# Side-chain choices in a nanobody against Rho

This site on the Bacillales transcription termination factor Rho poses a mixed chemical problem: nonpolar side chains lie among acidic and basic ones, so a binder must cover greasy surface while accommodating both kinds of charge. All structures and binding effects described here are computed, not measured.

Target sequence: MNWEDVCQAFPEQWVLIEAVQAHTNEESERILDEIAPLKKFSNSPDAMRAYQKIHRNDPRRELYVLHTSRKEPNIIEKKWVGVRK

Starting nanobody: DVQLVESGGGLVQAGGSLRLSCAASGFTLSKYTTYWGRQAPGKGREWVSGIFGDDGLKAYASSVKGRFTISRDNAKNTLYLQMNNLKPEDTALYYCAKIETPGFRKIYWGQGTQVTVSS

The two are predicted to dock like this:
């Protein structure tokens, strides 16, 4: 599934999704090439709790909590430059 | 090991019905996200319908919603796709898939079963 497929299947809902395949473009945008929806929710707190439960058990899984009213996921991969304040 | 075997495809006239089966072995079907996809000649793969998450959430592509019904029989470890009111544009190789979670982001596919809808 791509993001458009997810939005059509689960309109106007919070979703917990997994990026099965993804890549980062030259503008640091994370592009989700293959998505697996895991759960849907009516509110973000429930979605975040489900995210945290899975992440605690396997932090290597690439998971997102998103609302399907978004046309694009708009995921930005932060660039770490070794400077912090 | 993990195996998915589709069956039930064939030639059918427009407006007809078919029921596809996907026999799963090497894993418990109800514990994983599984779905039906299809591929028409000269086109990319299209997601059709899936059963997602622990709650068995069913979803359908907009092009098949209201015409296709996904189900599973846990005793037979088999995924089904009931296809009603078939159209020529539904002509494709239909395959079932299993998403490997947690830990590995791998997709297992069956060989597929051909569905051909004549006008």
């Amino acid at each position: 599934m791509n993001w458009e497929d997810v939005c059509q299947a689960f309109p106007e809902q919070w979703v917990l999704i997994e990026a099965v395949q993804a890549h980062t473009n030259e503008e640091s945008e994370r592009i989700l090439d293959e998505i697996a929806p895991l759960k849907k929710f009516s509110n973000s707190p429930d979605a975040m709790r489900a995210y945290q439960k899975i992440h605690r058990n396997d932090p290597r899984r690439e998971l997102y909590v998103l609302h399907t009213s978004r046309k694009e996921p708009n995921i930005i991969e932060k660039k770490w430059v070794g400077v912090r304040k | 090991d993990v195996q998915l075997v589709e069956s039930g495809g064939g030639l059918v006239q427009a407006g007809g019905s078919l029921r596809l089966s996907c026999a799963a072995s090497g894993f418990t079907l109800s514990k994983y996200t599984t779905y039906w996809g299809r591929q028409a000649p000269g086109k990319g793969r299209e997601w059709v319908s899936g059963i997602f998450g622990d709650d068995g959430l069913k979803a359908y592509a907009s092009s098949v919603k209201g015409r296709f019904t996904i189900s599973r029989d846990n005793a037979k470890n088999t995924l089904y796709l009931q296809m009603n009111n078939l159209k020529p544009e539904d002509t494709a190789l239909y395959y079932c898939a299993k998403i490997e979670t947690p830990g590995f982001r791998k997709i297992y596919w069956g060989q597929g079963t051909q569905v051909t809808v004549s006008s």

Numbering is sequential along each chain, not by an antibody scheme. Residues belong to the nanobody unless assigned to the target, and CDR1 to CDR3 are its binding loops. The starting nanobody is the best design so far until a mutant improves on it, and only improvements are carried forward.

1. Leu57 in CDR2 rests against target Phe10 and Lys40. Does asparagine in place of Leu57 make a better binder? No, a worse one is predicted. No reliable binding arrangement emerges, possibly because a polar amide is a poor partner for a phenyl ring.

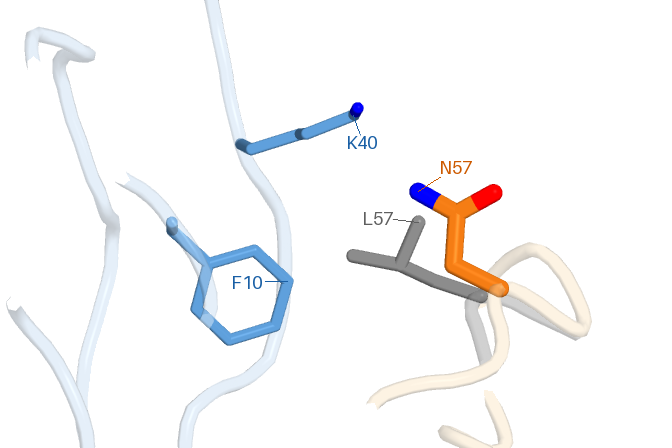
Asparagine (orange) in place of Leu57 (gray), overlaid on the earlier pose, with target Phe10 and Lys40 (blue). These views use one predicted model apiece and draw its polar contacts as dashes; the discussion ignores those that don't recur across predictions.

2. Ala59 in CDR2 also touches target Phe10. With tryptophan in place of Ala59, is binding tighter, looser or the same? Looser, by prediction. The nanobody cannot be placed with confidence, and the bulky indole may simply lack room.

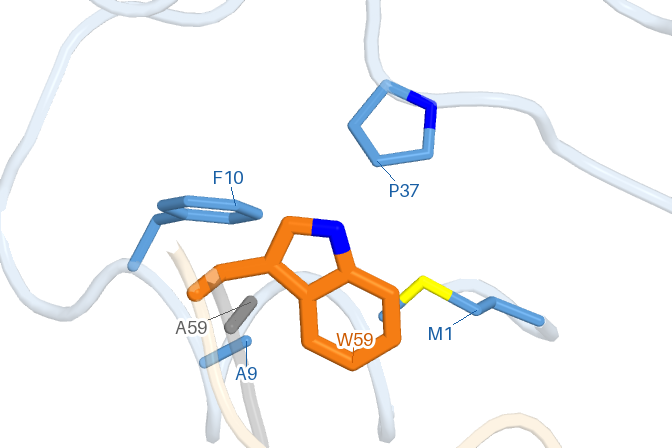
Tryptophan in place of Ala59, with target Met1, Ala9, Phe10 and Pro37.

3. Ile99 in CDR3 meets target Val20. Does valine in place of Ile99 retain, exceed or fall short of the starting affinity? It roughly retains the predicted affinity. Valine still reaches target Val20, which apparently suffices, although Arg105 loses a backbone hydrogen bond to target Ala19 and Ile107 leaves target Glu34.

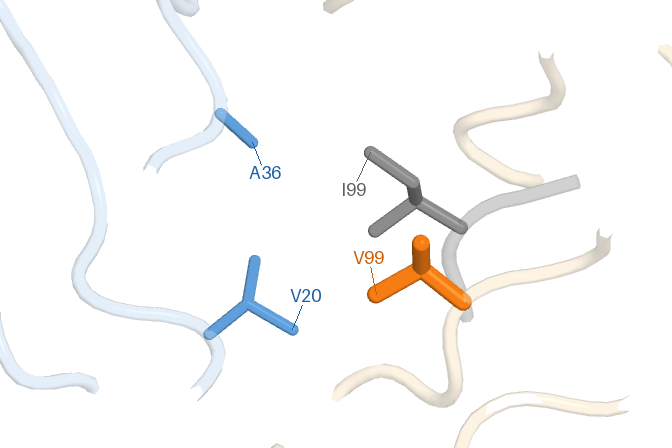
Valine in place of Ile99, with target Val20 and Ala36.

4. Thr101 in CDR3 grazes target Glu18. How does glutamine in place of Thr101 alter the interaction? Its computed strength is essentially unaltered. Glutamine finds no lasting partner, and there is probably little to lose here in this design.

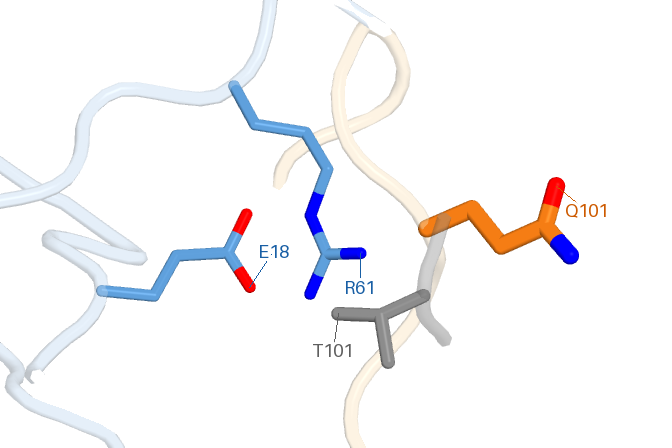
Glutamine in place of Thr101, with target Glu18 and Arg61.

5. In CDR2, Phe52 lies against target Met1 and Pro37, while Asp54 has no stable contact. How does a mutant with methionine in place of Phe52 and tyrosine in place of Asp54 compare with the best design so far? Its predicted affinity falls short. The pose is uncertain, and either mutation could be responsible.

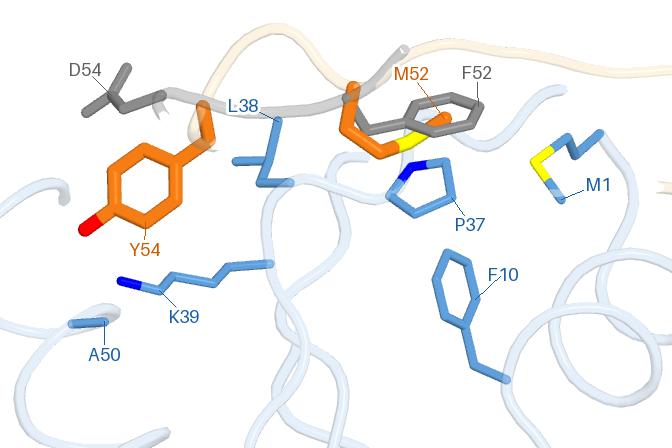
Methionine in place of Phe52 and tyrosine in place of Asp54, with target Met1, Pro37 and Lys39.

6. Gly53 in CDR2 brushes target Leu38. Does leucine in place of Gly53 improve binding? No, it is predicted to weaken it. No dependable pose results, perhaps because the loop needs glycine's small size or backbone freedom.

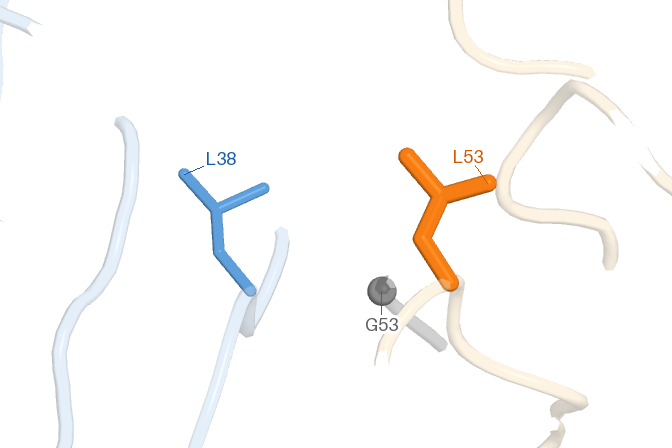
Leucine in place of Gly53, with target Leu38.

7. Tyrosine in place of Phe52 adds a hydroxyl to the ring touching target Met1 and Pro37. Is binding tighter, looser or the same? Tighter, as computed, and this becomes the best design so far. Tyr52 keeps both contacts and adds target Ala36, suggesting that the extended side chain covers more of that strand.

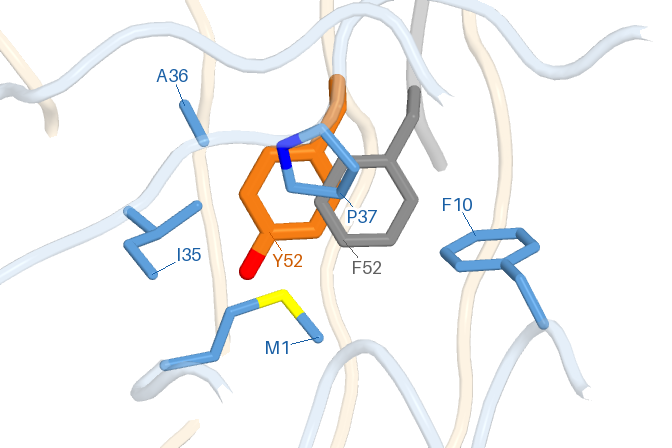
Tyrosine in place of Phe52, with target Met1, Ala36 and Pro37.

8. Pro102 in CDR3 now sits against target Asp58 and Arg61. With arginine in place of Pro102, does binding match, exceed or fall short of the best design so far? Predicted binding far exceeds it, and the mutation is kept. Arg102 holds no steady contact, but Thr101 gains a hydrogen bond to target Glu18. Removing proline's constraint may let the loop settle better.

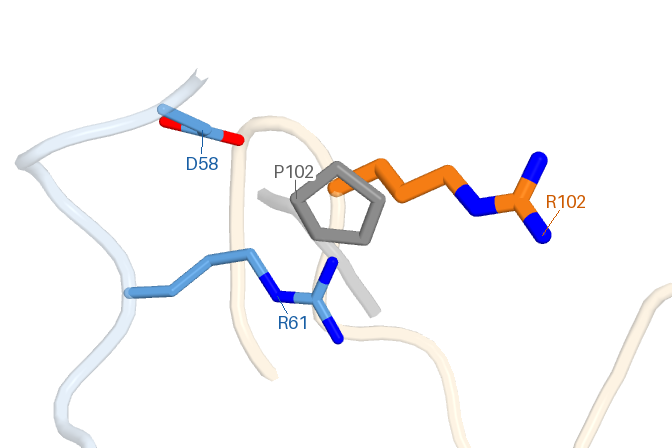
Arginine in place of Pro102, with target Asp58 and Arg61.

9. Asp55 in CDR2 only skims target Lys39. How does glycine in place of Asp55 affect binding? The prediction is about the same. Glycine makes no persistent contact, while Leu57 picks up target Pro37, so the carboxylate seems dispensable in this design.

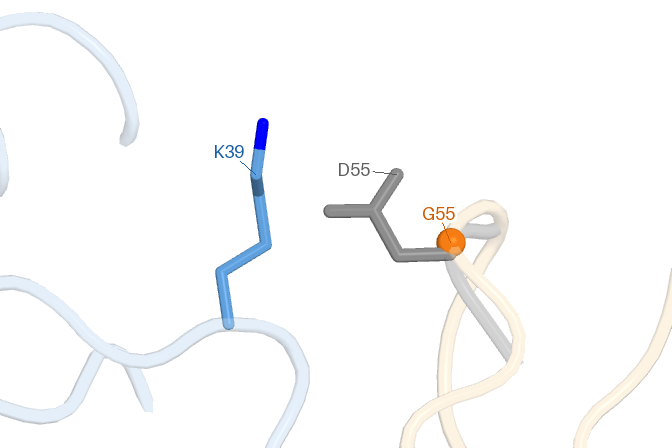
Glycine in place of Asp55, with target Lys39.

10. In CDR3, Gly103 grazes target Arg60, and Ile107 covers target Val20, Gln21 and Glu34. How does affinity compare with isoleucine in place of Gly103 and arginine in place of Ile107? It is predicted to fall far short. Ile103 finds no partner, while Arg107 and Arg102 form salt bridges to target Glu34 and Asp58, respectively. These apparently cannot offset the lost packing at 107 and Arg105's lost hydrogen bond to target Ala19 and packing against target Glu62.

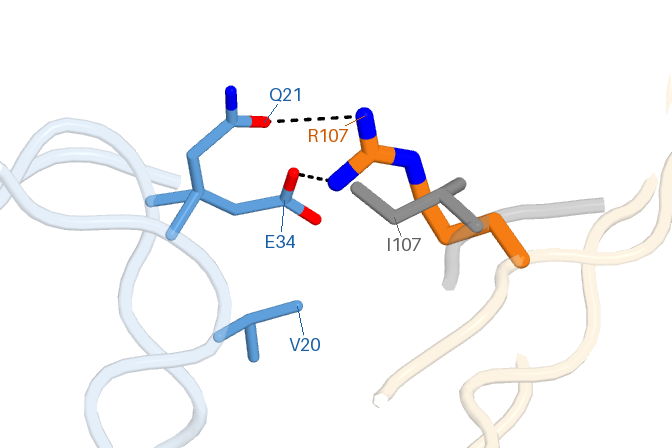
Arginine in place of Ile107, with target Val20, Gln21 and Glu34.

11. Tyr35 in CDR1 lightly touches target Glu34, as Asp55 does target Lys39. Do arginine in place of Tyr35 and serine in place of Asp55 make a better binder? No, a worse one is expected. Arg35 pairs with target Glu34, and Ser55 meets target Lys39 and hydrogen-bonds to the backbone of target Leu38. Ile107 loses target Glu34, however, and the new polar contacts may not repay the cost of shedding water.

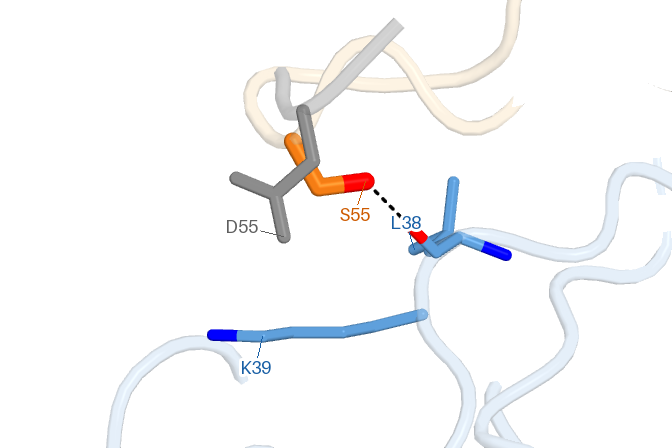
Serine in place of Asp55, with target Leu38 and Lys39.

12. Thr101 hydrogen-bonds to target Glu18 and touches target Val20. Arg105, though near target Arg30, bonds to the backbone of target Ala19 and forms a salt bridge with target Glu62. How do arginine in place of Thr101 and aspartate in place of Arg105 alter the interaction? It is greatly diminished in the prediction. Arg101 lies against the like-charged target Arg61, and Asp105 merely brushes target Val20. Lost bonds and repulsion probably both contribute.

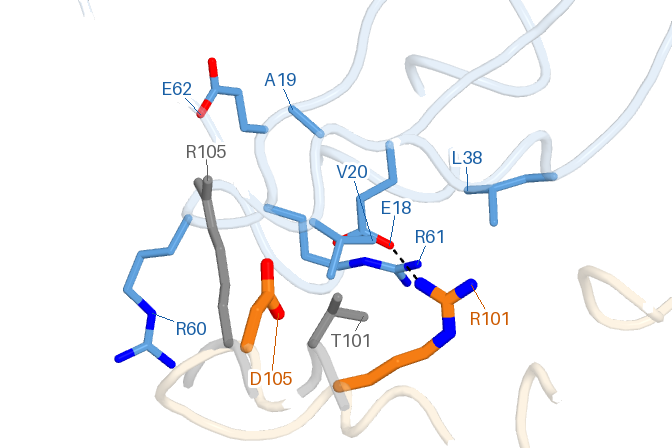
Arginine in place of Thr101 and aspartate in place of Arg105, with target Glu18, Ala19, Arg61 and Glu62.

13. Tyr52 contacts target Met1, Ala36 and Pro37, and Leu57 contacts target Phe10 and Lys39. Does tryptophan in place of both Tyr52 and Leu57 retain, raise or lower affinity? It sharply lowers the computed affinity. Both indoles reach target Ala9 and Phe10, but the nanobody shifts, and Ile99 and Thr101 lose target Val20. Extra bulk in CDR2 seems to come at CDR3's expense.

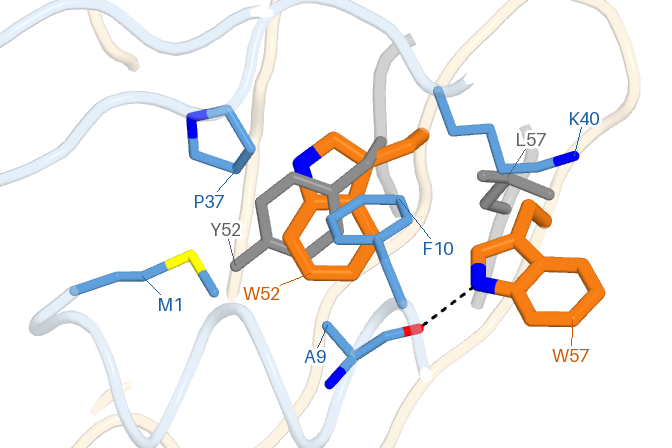
Tryptophan in place of Tyr52 and Leu57, with the earlier binder overlaid on the new pose, beside target Ala9, Phe10 and Pro37.

14. Isoleucine in place of Tyr52 removes the ring from target Met1, Ala36 and Pro37. Is binding tighter, looser or the same? Much looser, as modelled. Ile52 touches target Phe10, Pro37 and Leu38, suggesting that a short, branched chain cannot span the surface that tyrosine covers.

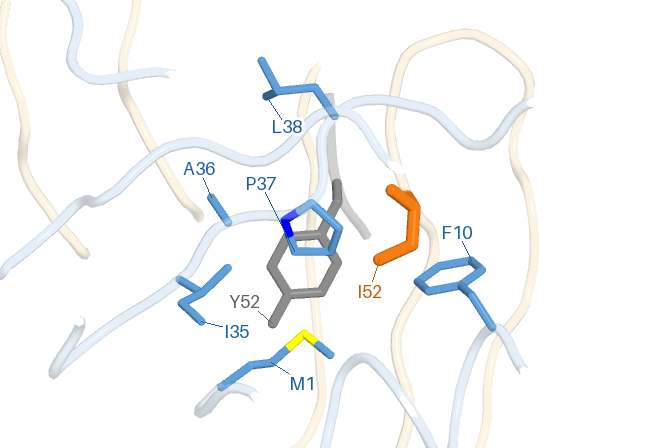
Isoleucine in place of Tyr52, with target Met1, Phe10, Ala36, Pro37 and Leu38.

15. Lys58 in CDR2 skims target Phe10, while Ile107 lies on target Val20, Gln21 and Glu34. How does a mutant with valine in place of Lys58 and phenylalanine in place of Ile107 compare with the best design so far? Its expected affinity falls short. Both positions keep their partners, but Thr101 and Arg105 lose their hydrogen bonds to the target, perhaps because CDR3 is nudged aside.

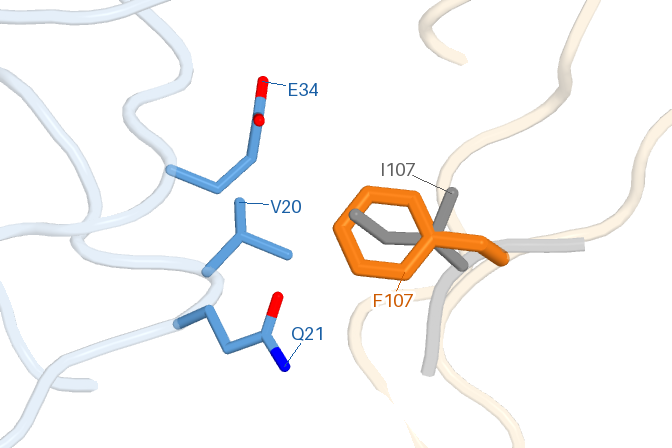
Phenylalanine in place of Ile107, with target Val20, Gln21 and Glu34.

16. Thr33 in CDR1 has no regular contact, while Arg105 engages target Ala19 and Glu62. Do glycine in place of Thr33 and lysine in place of Arg105 make a better binder? Yes, by prediction, and both are carried forward. Lys105 preserves the backbone hydrogen bond and salt bridge, and Leu57 gains target Pro37. The contacts do not reveal which mutation helps.

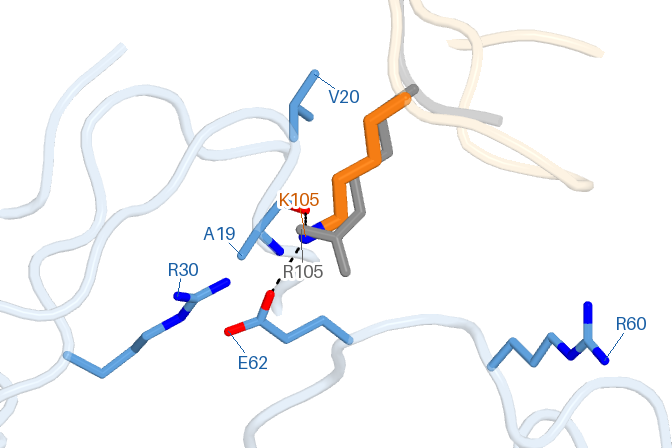
Lysine in place of Arg105, with target Ala19, Arg30 and Glu62.

17. Gly33 has no consistent partner on the target. How does serine in place of Gly33 alter the interaction? Its modelled strength hardly changes, so glycine stays. Serine just reaches target Leu38, probably too lightly to matter.

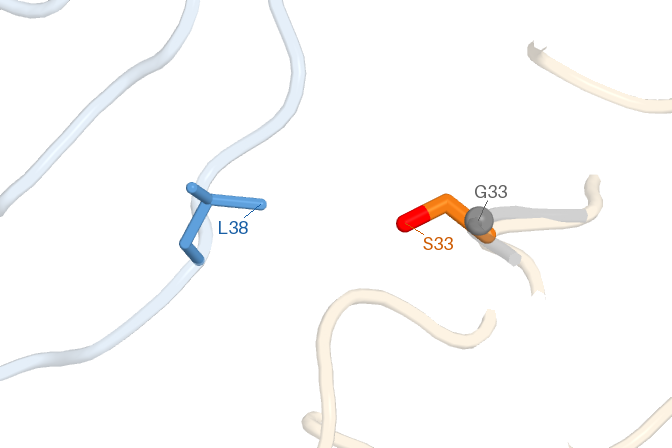
Serine in place of Gly33, with target Leu38.

18. Asp55 now forms a salt bridge with target Lys39, and Leu57 nestles among target Phe10, Pro37, Lys39 and Lys40. With leucine in place of Asp55 and aspartate in place of Leu57, does affinity hold, rise or fall? It is predicted to fall steeply. Leu55 rests on target Lys39, Asp57 scarcely reaches target Lys40, and Tyr52 and Thr101 also lose contacts. As with asparagine earlier, a polar residue at 57 is a plausible cause, though the lost salt bridge may contribute.

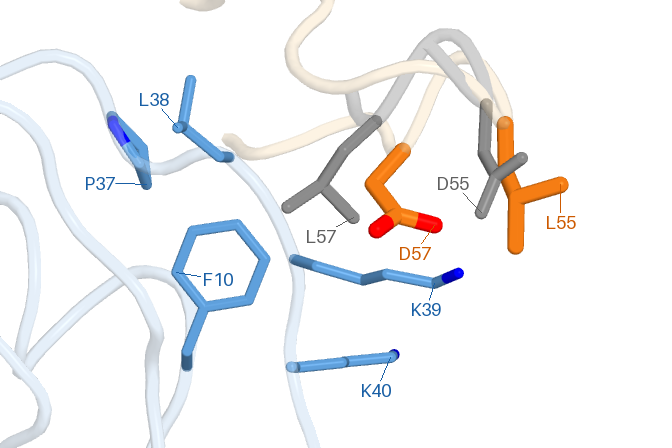
Leucine in place of Asp55 and aspartate in place of Leu57, with target Phe10, Pro37, Lys39 and Lys40.

19. Tyr52 spans target Met1, Ala36 and Pro37, and Ala59 adjoins target Phe10. Do histidine in place of Tyr52 and leucine in place of Ala59 give tighter, looser or the same binding? Far looser, in the computation. No trustworthy pose emerges, so the more polar ring, crowding at 59, or both could be responsible.

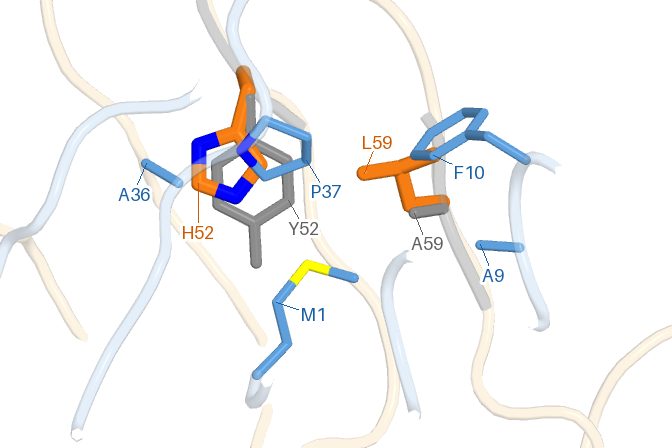
Histidine in place of Tyr52 and leucine in place of Ala59, overlaid on the earlier pose, with target Met1, Phe10, Ala36 and Pro37.

The best design overall is mutant 16, which carries Gly33, Tyr52, Arg102 and Lys105. Its modelled interface is confident, and it is predicted to bind far better than the starting nanobody.

Final sequence: DVQLVESGGGLVQAGGSLRLSCAASGFTLSKYGTYWGRQAPGKGREWVSGIYGDDGLKAYASSVKGRFTISRDNAKNTLYLQMNNLKPEDTALYYCAKIETRGFKKIYWGQGTQVTVSS

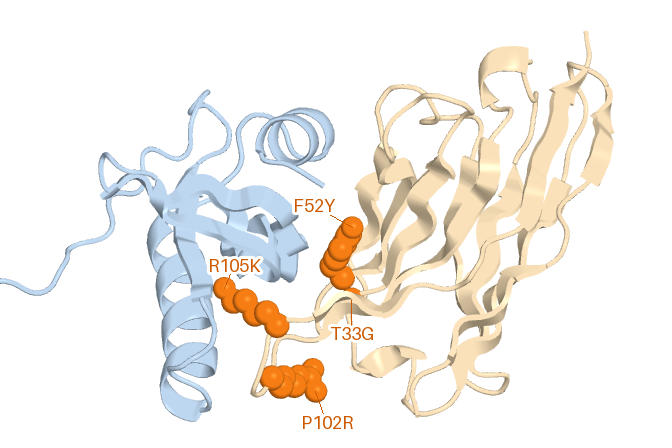
The final complex, with the target pale blue, the nanobody pale orange and the side chains that differ from the start as orange spheres.

The predictions favor a binder that covers two patches together. Around target Met1, Phe10 and Pro37, they favor tyrosine at 52, a medium-sized nonpolar residue such as leucine at 57, and small residues at 53 and 59. Framework Trp47 adds packing, and Asp55 can pair with target Lys39.

Around target Val20, they favor aliphatic side chains at 99 and 107, threonine at 101 to bond with target Glu18, and a positive residue at 105 to reach target Glu62 and the backbone of target Ala19. Arginine is strongly preferred to proline at 102, apparently through an indirect effect on the loop.

The predictions disfavor bulk at 53 or 59, a polar residue at 57 and isoleucine at 52. Less certainly, since the evidence comes from paired mutations, they disfavor tryptophans at 52 and 57, an acid at 105 and larger residues at 107. Added salt bridges bring no predicted gain in the mutants that also give up existing packing or hydrogen bonds.